# A helical minibinder against bacterial Endonuclease 3

Our target was Endonuclease 3, a bacterial DNA repair enzyme. The binding site spanned several helices and loops, where aromatic rings lay among polar and positively charged side chains.

Here is the target sequence, which may be one domain of the protein: MTLIEIYETLFKIFGKQHWWPADSQDEVIIGAILTQNTAWQNVEKAIENLKKTNLCSLDKIRNSSQSIIEGLIKPSGFYRQKSLYLKEIASFFKNFDKNNTDTANFRKMLLNVKGIGFETADSILLYVFSRPIFVVDAYTKRLVERKKLFYSLEYNKVQQFFMQNLPHDIELFKEYHALIVKLGKIFCRKKPNCAGCPIKCV

And here is the starting design, an 85-residue minibinder: SRRISLDELMEFLGRLEQLSDRAYERPSARDKREVHRMLREFMRYLRYLKERYERSGDREKRRRLRQLMDLARDNARFYRKVIRR

Backbone model:
Amino acid sequence: MTLIEIYETLFKIFGKQHWWPADSQDEVIIGAILTQNTAWQNVEKAIENLKKTNLCSLDKIRNSSQSIIEGLIKPSGFYRQKSLYLKEIASFFKNFDKNNTDTANFRKMLLNVKGIGFETADSILLYVFSRPIFVVDAYTKRLVERKKLFYSLEYNKVQQFFMQNLPHDIELFKEYHALIVKLGKIFCRKKPNCAGCPIKCV
Amino acid sequence: SRRISLDELMEFLGRLEQLSDRAYERPSARDKREVHRMLREFMRYLRYLKERYERSGDREKRRRLRQLMDLARDNARFYRKVIRR
Repeated sequence: MTLIEIYETLFKIFGKQHWWPADSQDEVIIGAILTQNTAWQNVEKAIENLKKTNLCSLDKIRNSSQSIIEGLIKPSGFYRQKSLYLKEIASFFKNFDKNNTDTANFRKMLLNVKGIGFETADSILLYVFSRPIFVVDAYTKRLVERKKLFYSLEYNKVQQFFMQNLPHDIELFKEYHALIVKLGKIFCRKKPNCAGCPIKCV
Repeated sequence: SRRISLDELMEFLGRLEQLSDRAYERPSARDKREVHRMLREFMRYLRYLKERYERSGDREKRRRLRQLMDLARDNARFYRKVIRR
């Protein structure tokens, strides 16, 4: 199956995912950091805590004490580090001029922010700034490995494999990322449940 | 099949963090012993992954290993504080 055929199959079965669920761009950025090494349900708990205290914005995070942020995001785990990462990204965006920065330079600048890796940077680029860059996560790599779609699992190589074999459509990239996550949660789990899996690897 | 993957060890560290927070907030000898046991196991698994990934040609695996090491180092003072309390 080609990458576009896999997309079409997943879309037919799962439908539109409406990912990333957020009330603001800042919430997406905050969520992208909080989701590092934790389940989405825990990110939702942390986001709810920030919203209840009116702190779910980069400006408010920048101006709040780290200890307050730590307490609110505790459900997401690694909260001592993540609180620092949130303050770093909030500082980065204070004076950033997105209009004069191409995607490659923007990505490079994001990757230089403490706590921001490839997946987090590309999630921000795609979902917040509508840059046509494919997001690779653990579910993407699992799919690629188990279906033997590509010879490498290095992030940038997998990303280029998808981008070279798909239209560079922002909504397609968003939806495909979300559909792969859905597949990975329901069928292509760590202990796979291949019965009824729509894309069959065997 | 590997004995432990990088993802599995990251999850282990997350559980160690949660237990350490509980043991710090509500001290108990049982939880302190479990924190000590888990920290020793984590260090053993970390040595295994360092040996396998440190010279890997896969830059992403090396970057993710460094991230795990940084997370553990940043919390090391706290884990030791919990054990000694």

The structures and outcomes were all computed, not measured, so every effect on binding is an untested prediction.

At the start, the binder's helix 1 lay along the target's F78, Y79 and R80. Helix 3 met the same stretch and also reached a second patch, around target F118 and Y155. Each design was made from the running best and compared with it.

## The acidic side chains of helix 1 and the binder's loop

Let's begin with E17G and Q67D, which together ranked worse than the start. Binder E17, in helix 1, had hydrogen-bonded to the backbone of target F78, rested against F78 and Y79, and formed a salt bridge with R80. Binder Q67, in helix 3, had only grazed target Q36 and N37. The variant could not be placed reliably on the target. Glycine gives up the side chain and tends to loosen a helix, so it was a plausible cause, but the two edits could not be separated. Neither was kept.

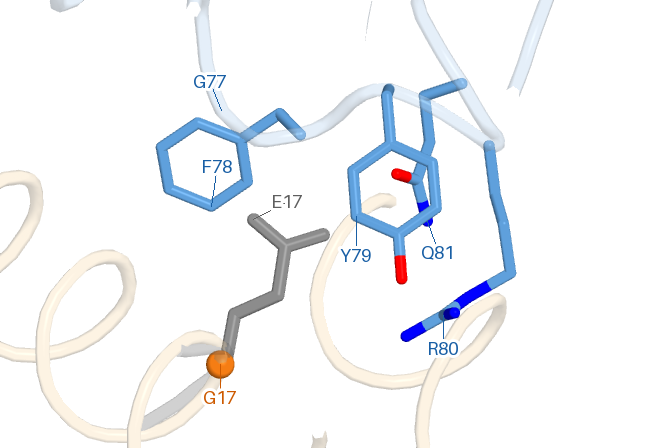
E17G laid onto the earlier design's pose, with the old side chain in gray, the new residue in orange and target G77 through Q81 in blue. The close-ups each come from a single predicted structure, whose polar contacts are dashed; the description keeps to bonds found in a majority of the models.

The next design, D58E, ranked about the same, so the start remained the running best. Binder D58 sat in the loop before helix 3, close to the like charge of target E154. Glutamate kept that charge and presumably any repulsion, although the variant's placement was too uncertain to tell.

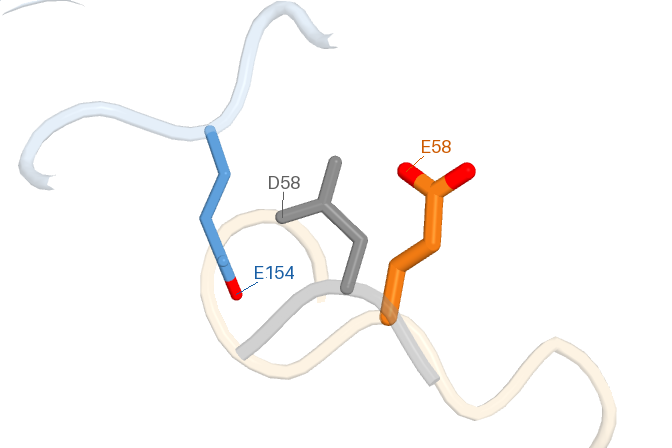
D58E beside target E154.

E17H, made alone, was expected to hurt and was set aside. No dependable bound structure emerged, but histidine is a mostly neutral ring. It probably could not reproduce the way glutamate met the backbone of target F78 and the charge of R80.

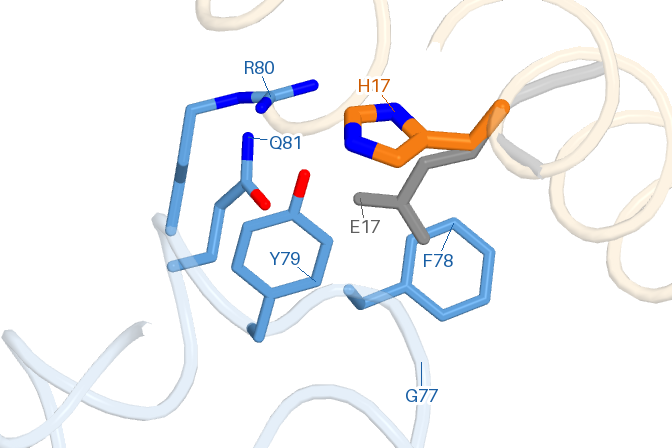
E17H laid onto the earlier design's pose, near target F78, Y79 and R80.

With E11D, the modelled interaction was essentially unchanged, and the edit was not kept. Binder E11, in helix 1, had formed a salt bridge with target K190, which the shorter aspartate hardly reached. That suggested the bridge contributed little.

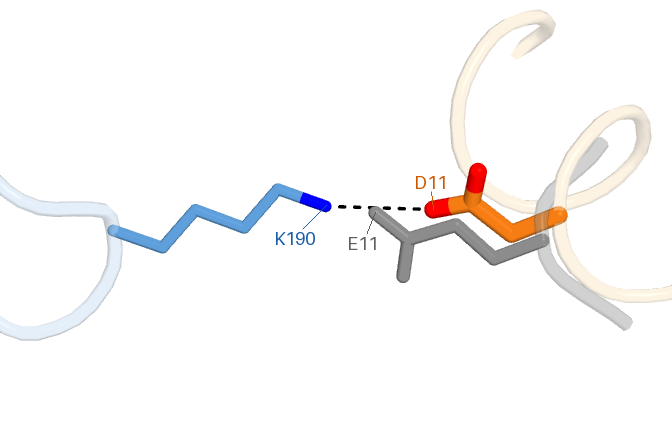
E11D beside target K190.

## Both helices around target F78

Now to helix 3, where L71I ranked far better and became the running best. Leucine and isoleucine both lay against target F78 and Q81, so the local contacts did not explain the gain. Farther along the helix, however, binder R59 now touched target F118, and binder R63 hydrogen-bonded to the backbone of target L111. Isoleucine branches closer to the backbone than leucine, and that difference in shape may have seated the whole helix more favorably.

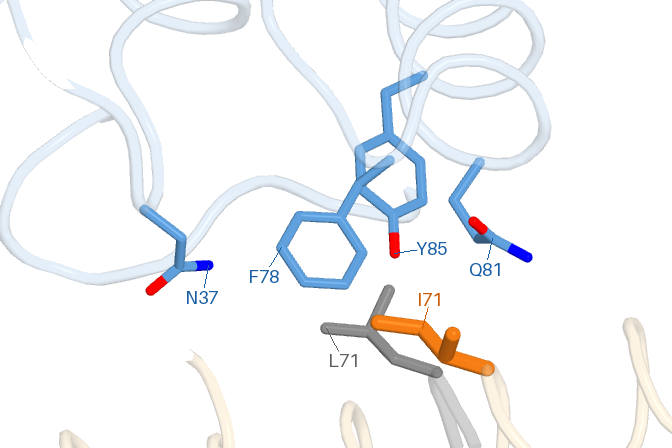
L71I among target N37, F78, Q81 and Y85.

The same swap in helix 1, L13I, left the ranking about level and was not carried forward. Either side chain rested on target F78. Elsewhere, binder R63 gained contact with target G117, while binder R59 and R63 both lost contact with target F118. Position 13 seemed less sensitive to branching than position 71.

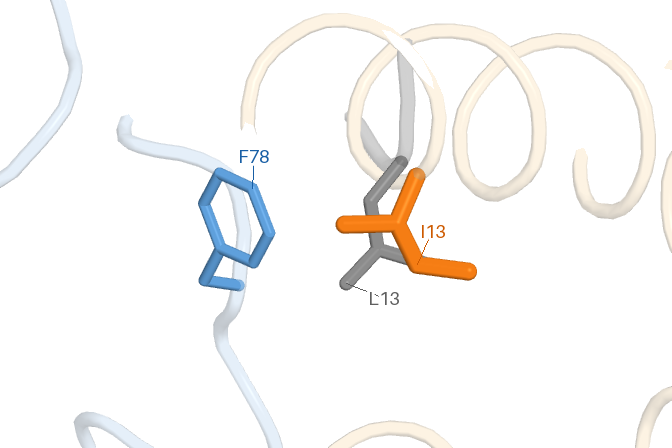
L13I beside target F78.

Q67M and I71Y together made the modelled interaction far weaker, and both were dropped. Binder Q67 had only brushed target Q36, N37 and Y85, whereas binder I71 had sat against target F78 and Q81. The variant had no trustworthy placement. Tyrosine may have been too bulky for that space, though methionine could have shared the blame.

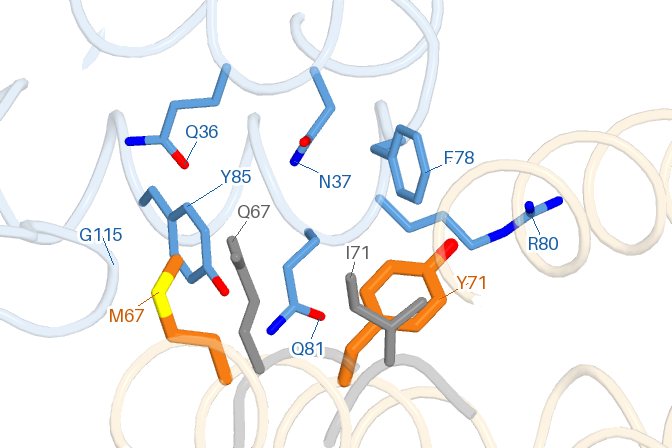
I71Y and Q67M, with target residues including Q36, N37, F78, Q81 and Y85.

Back in helix 1, E17Y ranked far worse and was discarded. In the running best, binder E17 hydrogen-bonded to the backbone of target F78 and leaned on Y79. Where the tyrosine would sit was unresolved. Designs with glycine, histidine and tyrosine here had all lost ground, which suggested a need for glutamate's particular reach and hydrogen bonding.

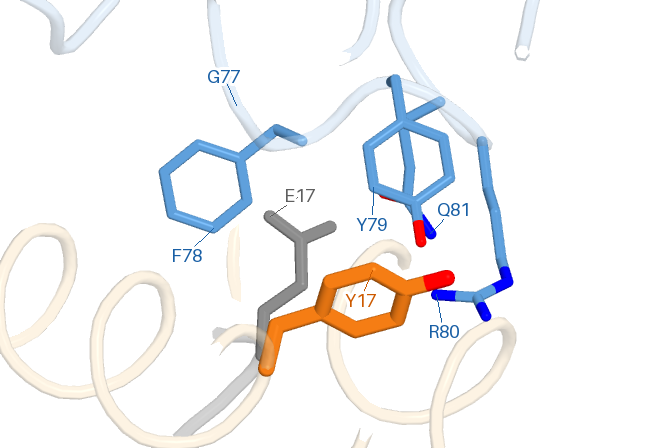
E17Y laid onto the earlier design's pose, alongside target G77 through Q81.

The pair G14Q and I71V was expected to hurt greatly, so the L71I design stayed the running best. Binder G14, in helix 1, had just skimmed target F78, the same residue that binder I71 contacted. Glutamine might have crowded that ring, or the smaller valine might have left a gap beside it. With both edits made at once and no reliable structure, the cause stayed open.

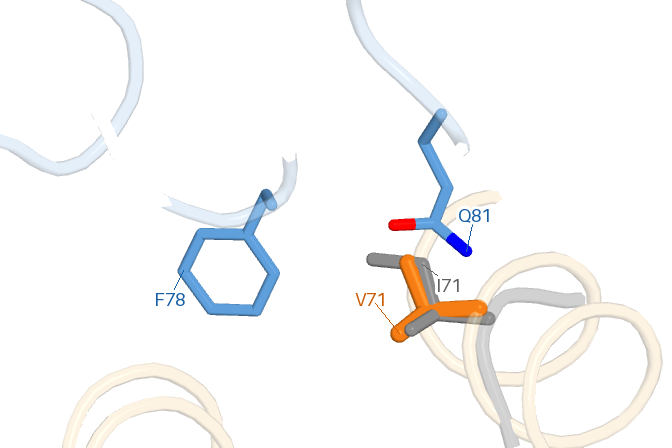
I71V beside target F78 and Q81.

## The patches at target F118 and R80

R59E, at the beginning of helix 3, strengthened the modelled interaction and joined L71I in the running best. Arginine and glutamate both lay against target F118, so the contacts offered no clear explanation. One possibility is that a negative charge better suited a site containing target lysines such as K114 and K141, although binder E59 showed no salt bridge of its own.

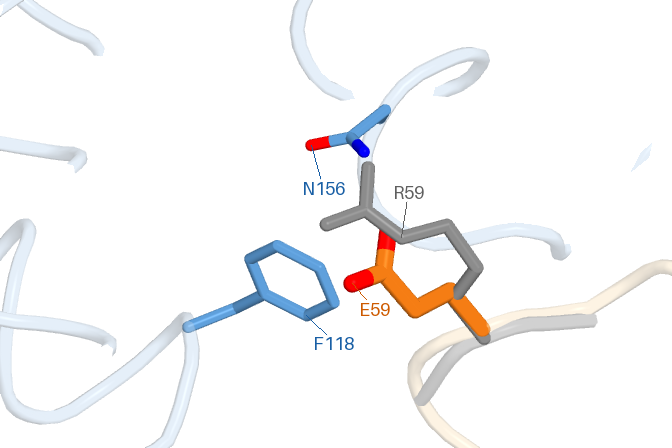
R59E near target F118 and N156.

The following design, D21Q, ranked worse and was not kept. Binder D21, in helix 1, had both touched and hydrogen-bonded to target Y79, and had formed a salt bridge with target R80. Glutamine preserved only the hydrogen bond. Binder E11 regained its bridge to target K190, and binder E17 its close contact with target F78, but these did not make up the difference. The short, charged aspartate apparently fitted this spot better than a longer, neutral amide.

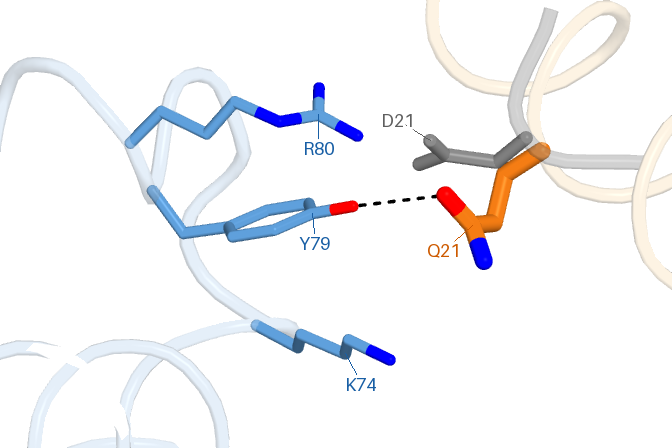
D21Q among target K74, Y79 and R80.

Combining D58H with F78R, an edit to the binder's own F78 in helix 3, made the modelled interaction much weaker. Histidine removed the like charge near target E154 but found no lasting partner. Binder F78 had rested on target R80, and arginine kept that contact while bringing two positive charges together. Binder E17 gained a salt bridge with target R80 but lost its contact with Y79. Also gone were the bridge from binder E25 to target K74 and a hydrogen bond from binder Q67 to target Y85. Repulsion between the arginines was a reasonable suspect, though neither edit was tested alone. Both were dropped.

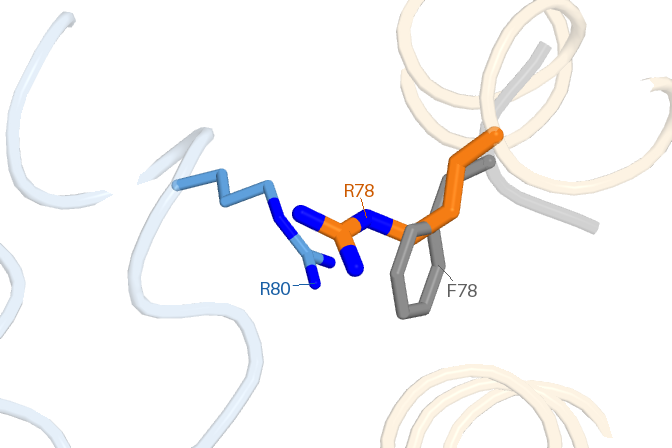
The binder's F78R beside target R80.

L13P with E60R ranked far worse, leaving the running best unchanged. Binder L13 had touched target F78, while binder E60, in helix 3, had lain against target F118 and Y155 and formed a salt bridge with K141. The variant could not be positioned with confidence, and either edit could have been responsible. Proline disrupts a helix's backbone hydrogen bonds, and arginine would have faced the target's lysine with a like charge.

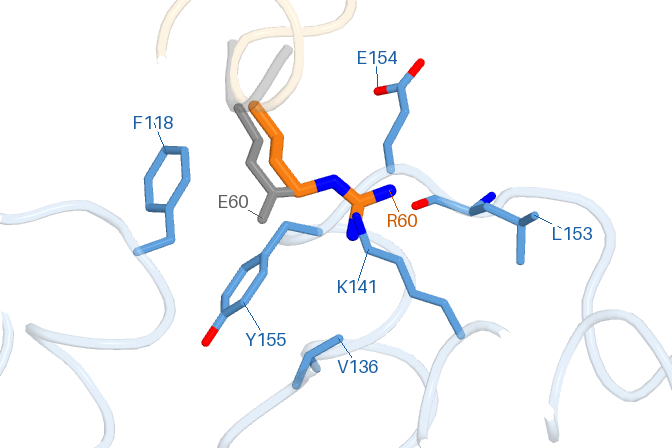
E60R laid onto the earlier design's pose, with target residues including F118, K141 and Y155.

## Beside target F78, Q81 and K190

L13A with N75F was expected to help, and both edits entered the running best. Alanine still touched target F78, as leucine had. In helix 3, binder N75 had hydrogen-bonded to target Q81, whereas phenylalanine made only glancing contact with target F78 and R80. Elsewhere, binder D74 settled against target R80 and formed a salt bridge with it, binder E11 regained its bridge to target K190, and binder Q67 lost its hydrogen bond to target Y85. The benefit may have come from a small shift in how the helices sat, but it could not be assigned to either edit alone.

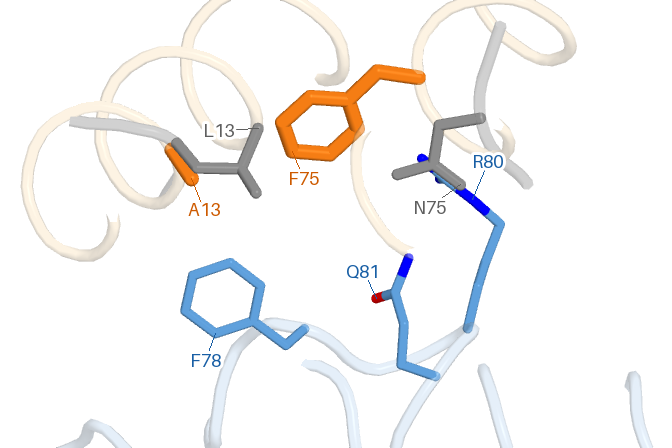
N75F and L13A around target F78, R80 and Q81.

E11F made no appreciable difference to the ranking and was not kept. The salt bridge from binder E11 to target K190 disappeared, and phenylalanine made no consistent contact in its place. As with aspartate earlier, the bridge appeared dispensable.

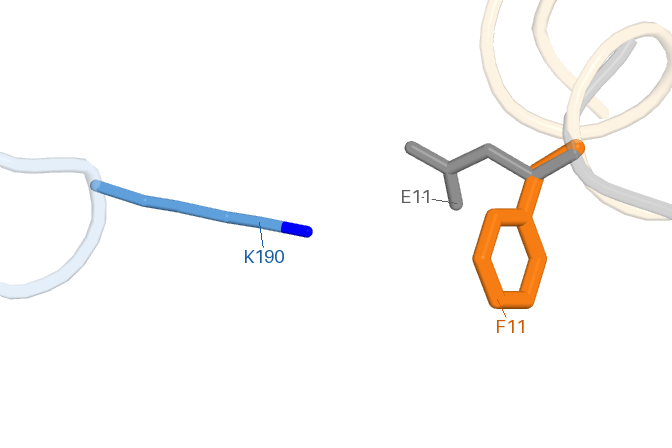
E11F with target K190.

## The interface as a whole

The best design overall carried L13A, R59E, L71I and N75F. It ranked far better than the start, and its interface was predicted with confidence.

Its sequence was: SRRISLDELMEFAGRLEQLSDRAYERPSARDKREVHRMLREFMRYLRYLKERYERSGDEEKRRRLRQLMDIARDFARFYRKVIRR

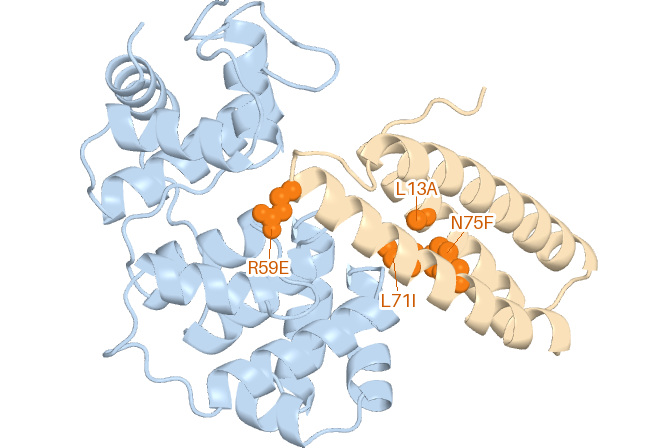
The whole final complex, with the target in pale blue, the binder in pale orange and the side chains that differ from the start as orange spheres.

So what did this target want from a binder? Along helix 1, the predictions favored glutamate at position 17, to meet the backbone of target F78, and aspartate at 21, beside target Y79. Around target F78 itself they favored nonpolar contact of a particular shape, most clearly isoleucine over leucine at binder position 71. Alanine at 13 and phenylalanine at 75 were favored as a pair, while position 11 tolerated both replacements tried.

Near target F118, the predictions preferred glutamate to arginine at binder position 59. There the best design also used E60 to pair with target K141, and R63 to reach the backbones of target L111 and I116. Binder E25, D70 and D74 paired with target K74, K114 and R80, respectively, and binder M10 lay against target N37 and F78, though none of these contacts was tested in isolation.

As for what to avoid, the predictions argued against replacing binder E17 or making position 21 a neutral glutamine. Paired edits gave less certain warnings against tyrosine or valine at 71, glutamine at 14, proline within helix 1, and arginine at 60 or 78. Overall, the predictions favored intact helices that fitted closely around target F78 and turned acidic side chains toward the site's positive charges.